# Reading a binder's interface with a DUSAM domain

A single tryptophan, the only one in the target sequence, sits near one edge of a mostly helical site where hydrophobic side chains lie among arginines and acidic residues. The target is a DUSAM domain-containing protein from Corallococcus sicarius, and the starting minibinder has 65 residues, with two helices joined by an acidic loop.

Target sequence: MAEDVDWEEVRRLAARVEAGEALTLTSDVRELLLRAARQVAIPDADALVAVNDVATATTLLREARARIREGSIRLSRTRLRADDLARNGDVAGARKLLEDLLAVEEIPLYRELAEIELEGLD

Starting binder: MISYREFLRLRFEKLFLAIIEIDKKFDEESDDDDDDESEPELESKVDKLFSQFINDIDKFEKKNK

Computed backbone of the complex, before any changes:
């Protein structure tokens, strides 16, 4: 079941906050934050509390943005290393790197991408 | 007319090829040994490429509702 992936809007909103703009906590912003929190494995109980106050909602936004960014870098580095190993004939090593990532990765989209790459290592 | 999983495979491969090209470019330009500072720029470019990739996923999902 696909949810809207509004991570570009999360990125833009987080950039405005980092430039000093105060977060305006509209219903659209609350819903964006709750979707983003689920998509980056922040517990719903924590997110539901956070979106009731501007200060905690701002912290939630920053956390969601950080998880998106850090996860993309983590996945990219893992795939670069796995690709290098596989191209040098070490398919078992490449598989292990992707499996090690999956053992700790909680973000559903990044898990699915890692699984797709793991399936491609035949 | 492709499935969601096939779309992800194709677009992630395209994204990864772009990441490889950026990584190669930084290796070619940065022969100096004093420069861990280029790593944040590389990470920023990777982050931006992923944002574009995510936007493509969103567009695909909206077309196939």
């Amino acid at each position: 079941m696909a949810e809207d992936v509004d991570w570009e809007e999360v990125r833009r909103l987080a950039a405005r906050v980092e430039a000093g703009e105060a977060l305006t906590l509209t219903s659209d912003v609350r819903e964006l934050l709750l979707r983003a929190a689920r998509q980056v494995a922040i517990p719903d109980a924590d997110a539901l509390v956070a979106v009731n106050d501007v200060a905690t909602a701002t912290t939630l936004l920053r956390e969601a943005r950080a998880r998106i960014r850090e996860g993309s870098i983590r996945l990219s580095r893992t795939r670069l290393r796995a690709d290098d190993l596989a191209r040098n004939g070490d398919v078992a090593g490449a598989r292990k790197l992707l499996e090690d990532l999956l053992a700790v990765e909680e973000i559903p989209l990044y898990r699915e991408l890692a699984e797709i790459e793991l399936e491609g290592l035949d | 007319m492709i499935s969601y999983r096939e779309f992800l495979r194709l677009r992630f491969e395209k994204l990864f090829l772009a990441i490889i090209e950026i990584d190669k470019k930084f290796d070619e330009e940065s022969d100096d040994d004093d420069d861990d500072e280029s790593e944040p720029e590389l990470e920023s470019k990777v982050d931006k490429l992923f944002s574009q990739f995510i936007n493509d996923i969103d567009k695909f999902e909206k077309k196939n509702k």

Every structure and binding outcome here is a computed prediction, with no measurement behind it. Each trial mutates the binder and is compared with the parent sequence, the best design up to that point.

## 1. I57V

Ile57, in the binder's second helix, rests against target Leu109. What happens with valine?

Prediction: Binding is about the same, and the parent sequence stays. Val57 makes no lasting contact, which suggests that reaching Leu109 contributes little.

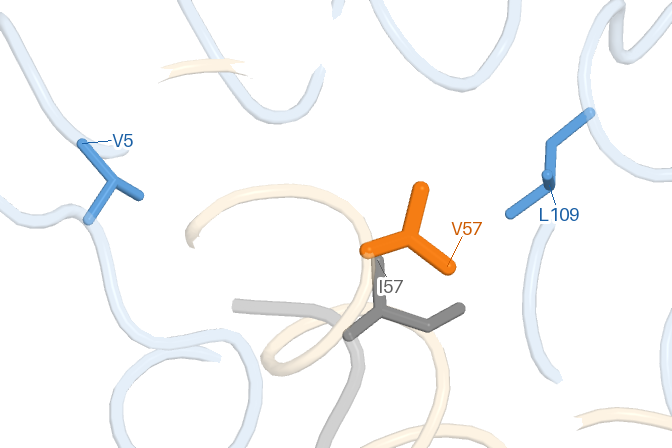
I57V beside target Val5 and Leu109, with the old side chain gray, the new one orange and target residues blue. Each close-up shows one of several predicted models, with close polar atoms joined by dashes; the text counts only contacts that most of the models share.

## 2. R5E+E61D

Arg5, in the first helix, forms salt bridges with target Glu112 and Glu119 and lies against Ile116. Glu61, in the second, grazes target Val5. How does this pair of mutations fare?

Prediction: It greatly impairs binding and is dropped. Neither new residue holds a contact, and the binder shifts. Placing a negative charge beside target glutamates is the likely cause, though R5E is not tested alone.

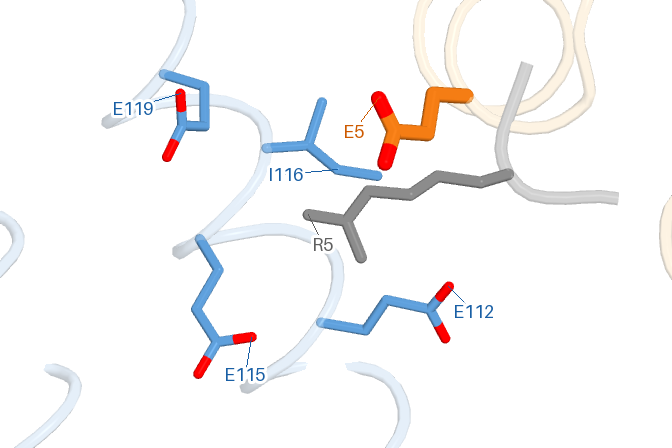
R5E near target Glu112, Glu115, Ile116 and Glu119.

## 3. F50S

Phe50, midway along the second helix, nestles against target Ser72, Leu75 and Tyr110. What does serine do here?

Prediction: Binding is essentially unchanged, so phenylalanine stays. Ser50 touches target Ile68 and hydrogen-bonds to Ser72, while the first helix trades some contacts for others. These adjustments may offset the missing ring.

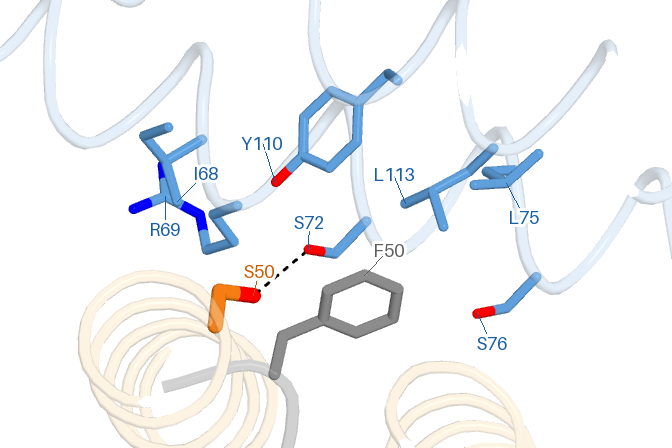
F50S among target Ile68, Ser72, Leu75 and Tyr110.

## 4. F16L

Phe16, in the first helix, covers target Arg79, Leu80 and Asp83. How does leucine compare?

Prediction: Leucine impairs binding and is not kept. It reaches the same residues, so the contacts offer little explanation. A flat ring may fit this surface better than a branched chain.

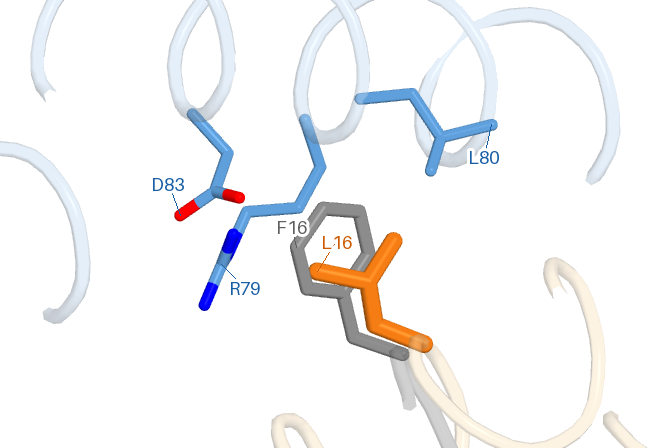
F16L against target Arg79, Leu80 and Asp83.

## 5. R9L+D47Q

Arg9, in the first helix, leans on target Ile116. Asp47, in the second, pairs with target Arg65 and touches Arg69. What follows when both become uncharged?

Prediction: Binding is severely impaired, and the variant is discarded. No reliable bound arrangement emerges. Lost charge pairing is a plausible reason, but the mutations cannot be judged separately.

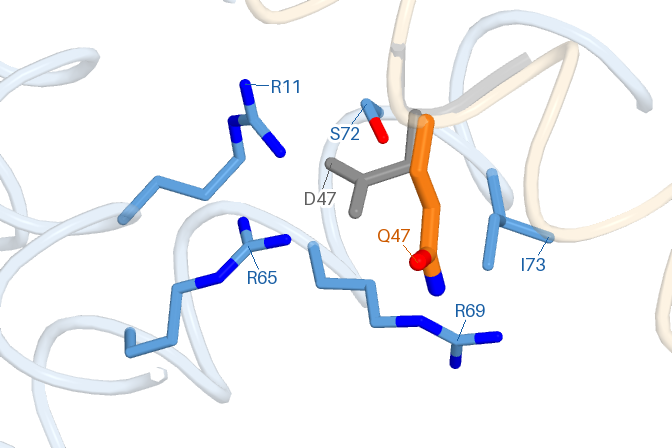
D47Q near target Arg65 and Arg69, with the variant laid onto the parent's pose.

## 6. E43W+S44Q

Early in the second helix, Glu43 forms salt bridges with target Arg69 and Arg77 and touches Ile73, while Ser44 brushes Arg69. What do tryptophan and glutamine bring?

Prediction: Together they impair binding, leaving the parent sequence in place. The binder moves, with Trp43 lying on Arg69 and Ile73 and Gln44 skimming target Arg11. The added bulk probably fails to make up for the lost salt bridges.

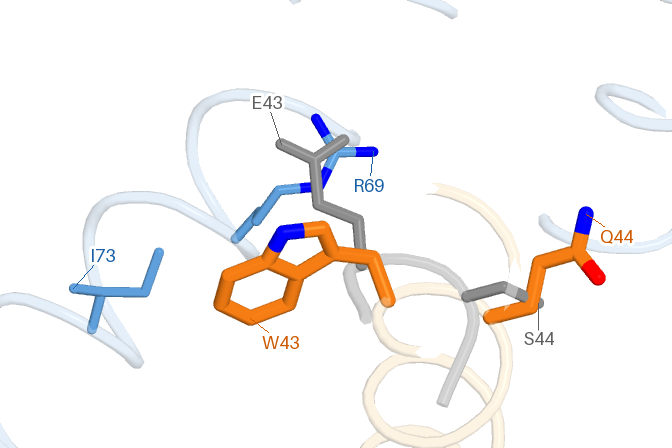
E43W+S44Q near target Arg69 and Ile73, with the old binder laid onto the new pose.

## 7. I54H

Ile54, in the second helix, meets the target's tryptophan, Trp7. What is the effect of histidine?

Prediction: Binding holds level, and the mutation is not adopted. His54 keeps Trp7, reaches target Ile68 and hydrogen-bonds to Tyr110. The cost of shielding a polar ring from water may cancel these gains.

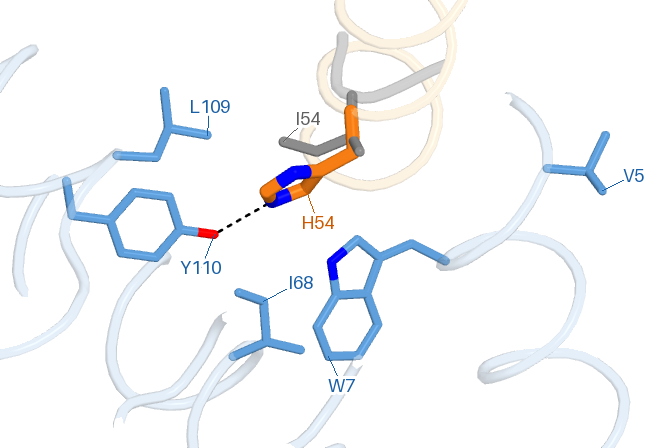
I54H beside target Trp7, Ile68 and Tyr110.

## 8. E43D+E61R

Glu43 pairs with target Arg69 and Arg77 beside Ile73, and Glu61 only just reaches target Val5. What comes of shortening one and reversing the other's charge?

Prediction: The pair improves binding and enters the parent sequence. Asp43 retains Ile73 and the salt bridge to Arg77. Arg61 hydrogen-bonds to the backbone of target Glu3 and rests on Val5, which binder Asp58 now also engages. A positive residue plausibly suits this acidic loop, although neither mutation can take the credit alone.

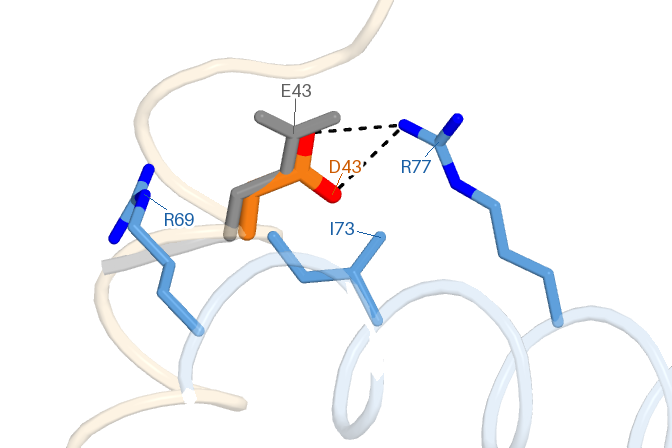
E43D near target Arg69, Ile73 and Arg77.

## 9. F50E

Phe50 still sits against target Ser72, Leu75 and Tyr110, with Arg69 nearby. How does glutamate fare?

Prediction: Binding is strongly impaired, and phenylalanine remains. Glu50 forms a salt bridge with Arg69 and a hydrogen bond with Ser72, but leaves Leu75 and Tyr110 as the binder shifts. Since serine was tolerated, the trouble may be fitting a larger, charged group into a partly hydrophobic spot.

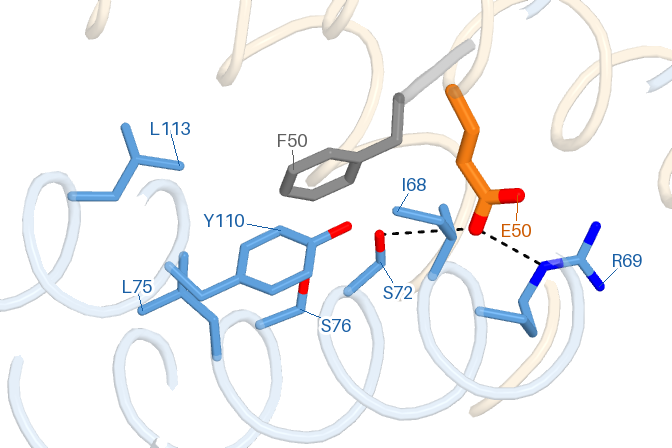
F50E among target Arg69, Ser72, Leu75 and Tyr110.

## 10. L8F+F50H

Leu8, in the first helix, contacts target Glu112, Leu113 and Ile116, and Phe50 contacts Ser72, Leu75 and Tyr110. What if they become phenylalanine and histidine?

Prediction: The combination sharply impairs binding and is set aside. The binder finds no dependable placement. Crowding at position 8, polarity at position 50, or both could be responsible.

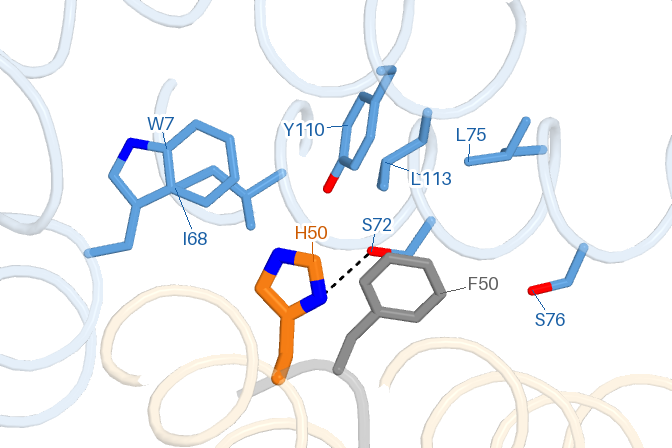
F50H near target Ser72, Leu75, Tyr110 and Leu113.

## 11. V46I

Val46, in the second helix, is in faint contact with target Ser72, Ile73 and Ser76. What does an extra carbon do?

Prediction: Isoleucine improves binding and is carried forward. Ile46 settles against those same residues, and binder Phe50 now also reaches target Leu113. The longer side chain probably fills a small gap without adding a polar group.

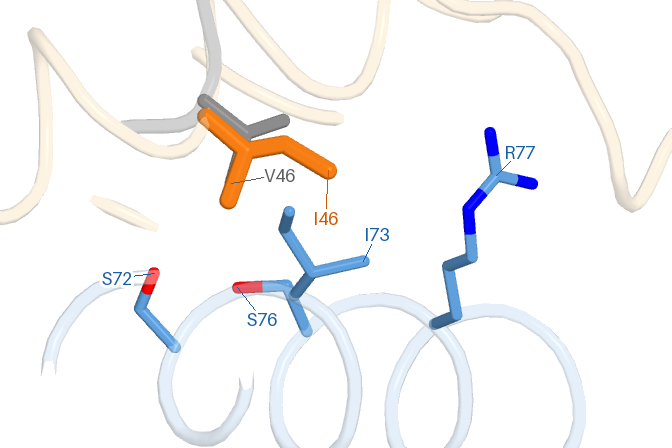
V46I beside target Ser72, Ile73 and Ser76.

## 12. F50H

Phe50 now contacts target Ser72, Leu75, Tyr110 and Leu113. How does histidine behave as the only mutation?

Prediction: It impairs binding by a wide margin and is not retained. His50 merely grazes target Ile68 and Ser72, and the binder is displaced. Like glutamate, it may be too polar for this spot while lacking serine's small size.

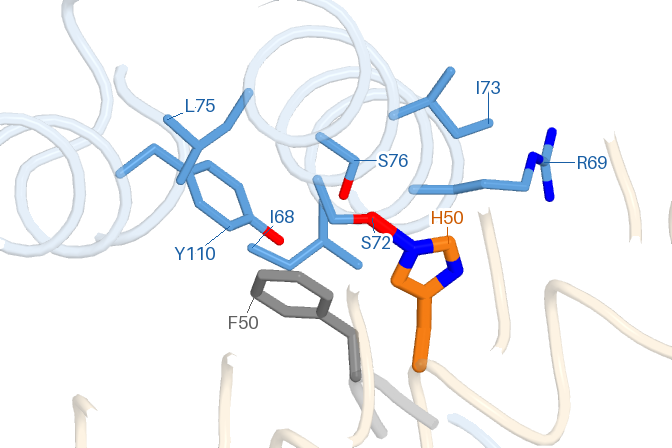
F50H among target Ile68, Ser72, Leu75 and Tyr110.

## 13. E13N

Glu13, in the first helix, forms a salt bridge with target Arg79 but also lies close to target Glu117. What happens with neutral asparagine?

Prediction: There is little difference in binding, so glutamate stays. Asn13 hydrogen-bonds to Arg79. Weaker attraction there may be balanced by relief from repulsion with Glu117.

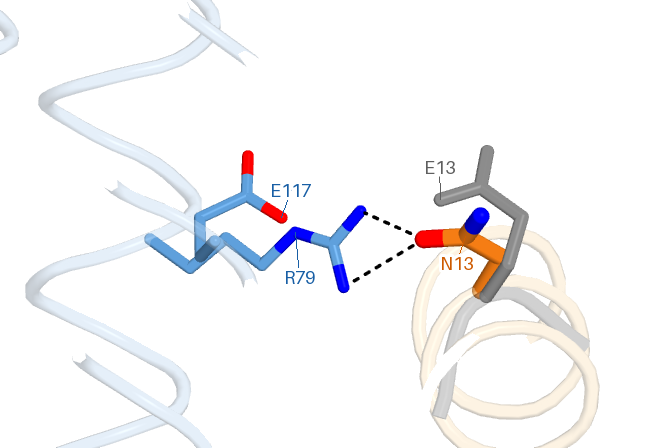
E13N near target Arg79 and Glu117.

## 14. D47E

Asp47 now forms salt bridges with target Arg65 and Arg69. What does a longer acid do?

Prediction: Binding stays much as it was, as does the parent sequence. Glu47 keeps the same partners, whose flexible side chains can probably accommodate either length.

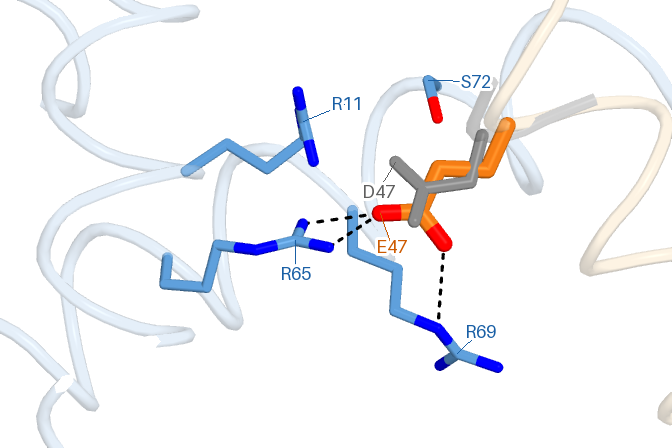
D47E beside target Arg65 and Arg69.

## 15. F50H+N55K

Phe50 lies against target Ser72, Leu75, Tyr110 and Leu113, whereas Asn55, further along the helix, has no lasting contact. How do histidine and lysine work together?

Prediction: They greatly impair binding and are left out. The binder shifts, His50 moves to target Trp7 and Ile68, and Lys55 finds no steady partner. F50H alone had a similar effect, making it the likely cause.

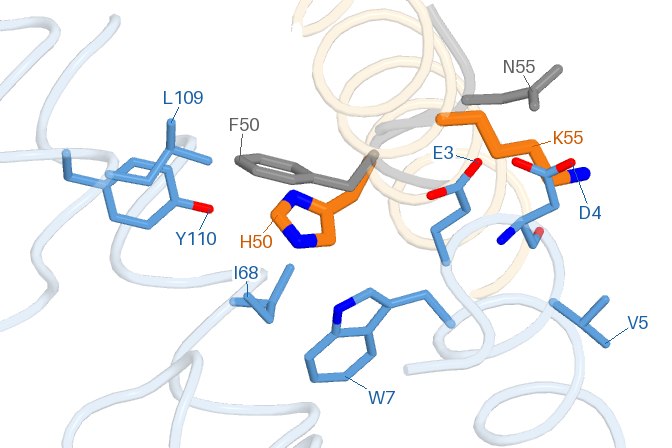
F50H+N55K near target Val5, Trp7, Ile68 and Tyr110, with the old binder laid onto the new pose.

## 16. Y4R+F16H

In the first helix, Tyr4 skims target Leu109 and Glu112, and Phe16 covers Arg79, Leu80 and Asp83. What results from arginine and histidine?

Prediction: Binding is comparable, and the parent sequence stands. Arg4 forms a salt bridge with Glu112, and His16 keeps phenylalanine's partners. A flat ring may suffice where leucine did not, or one mutation may mask the other's cost.

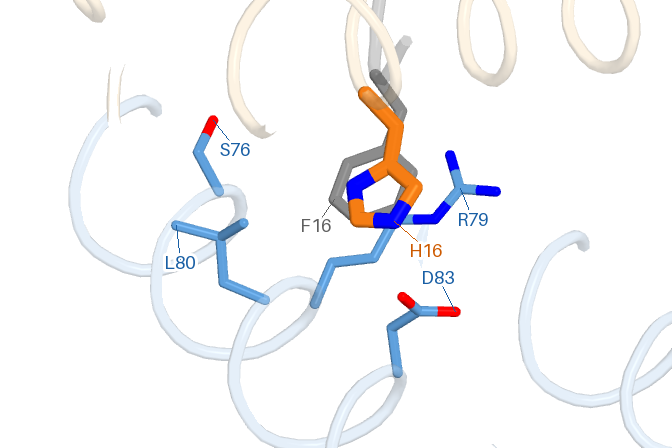
F16H against target Arg79, Leu80 and Asp83.

## What the target wants from a binder

The best design carries E43D+V46I+E61R. It is predicted to bind far better than the starting design, with a confidently modelled interface.

Final binder: MISYREFLRLRFEKLFLAIIEIDKKFDEESDDDDDDESEPELDSKIDKLFSQFINDIDKFRKKNK

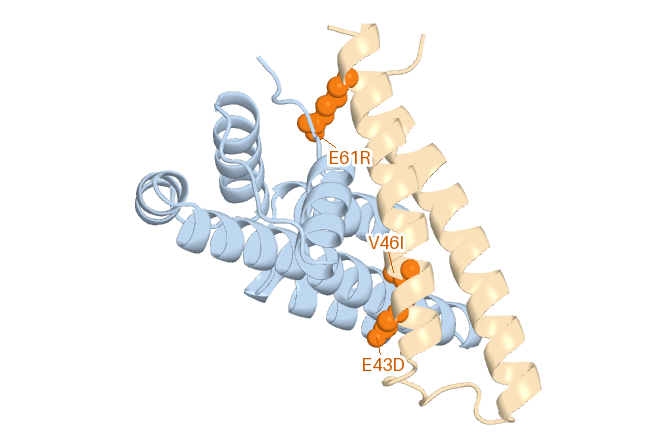
The final complex, with the target pale blue, the binder pale orange and side chains that differ from the start as orange spheres.

The predictions favor a hydrophobic center. Binder Leu8, Phe12, Phe50 and Phe53 gather around target Leu113, and isoleucine at binder position 46 fits against target Ser72, Ile73 and Ser76 better than valine. At binder position 16, phenylalanine is preferred to leucine over target Arg79 and Leu80.

Around this center, they favor complementary charges, though the evidence comes largely from paired mutations. Acids at binder positions 43 and 47 meet target Arg77, Arg65 and Arg69. Arginines at binder positions 5 and 9 face target Glu119, and another at 61 meets the acidic loop around target Val5. Binder positions 13, 54 and 57 accept the substitutions tried with little predicted change.

The clearest choices to avoid are histidine and glutamate at binder position 50, although serine is tolerated there in the starting design. Reversing the charge at binder position 5, or removing it at 9, 43 or 47, also looks risky. A new salt bridge or hydrogen bond does not guarantee better predicted binding, especially when the binder shifts out of place.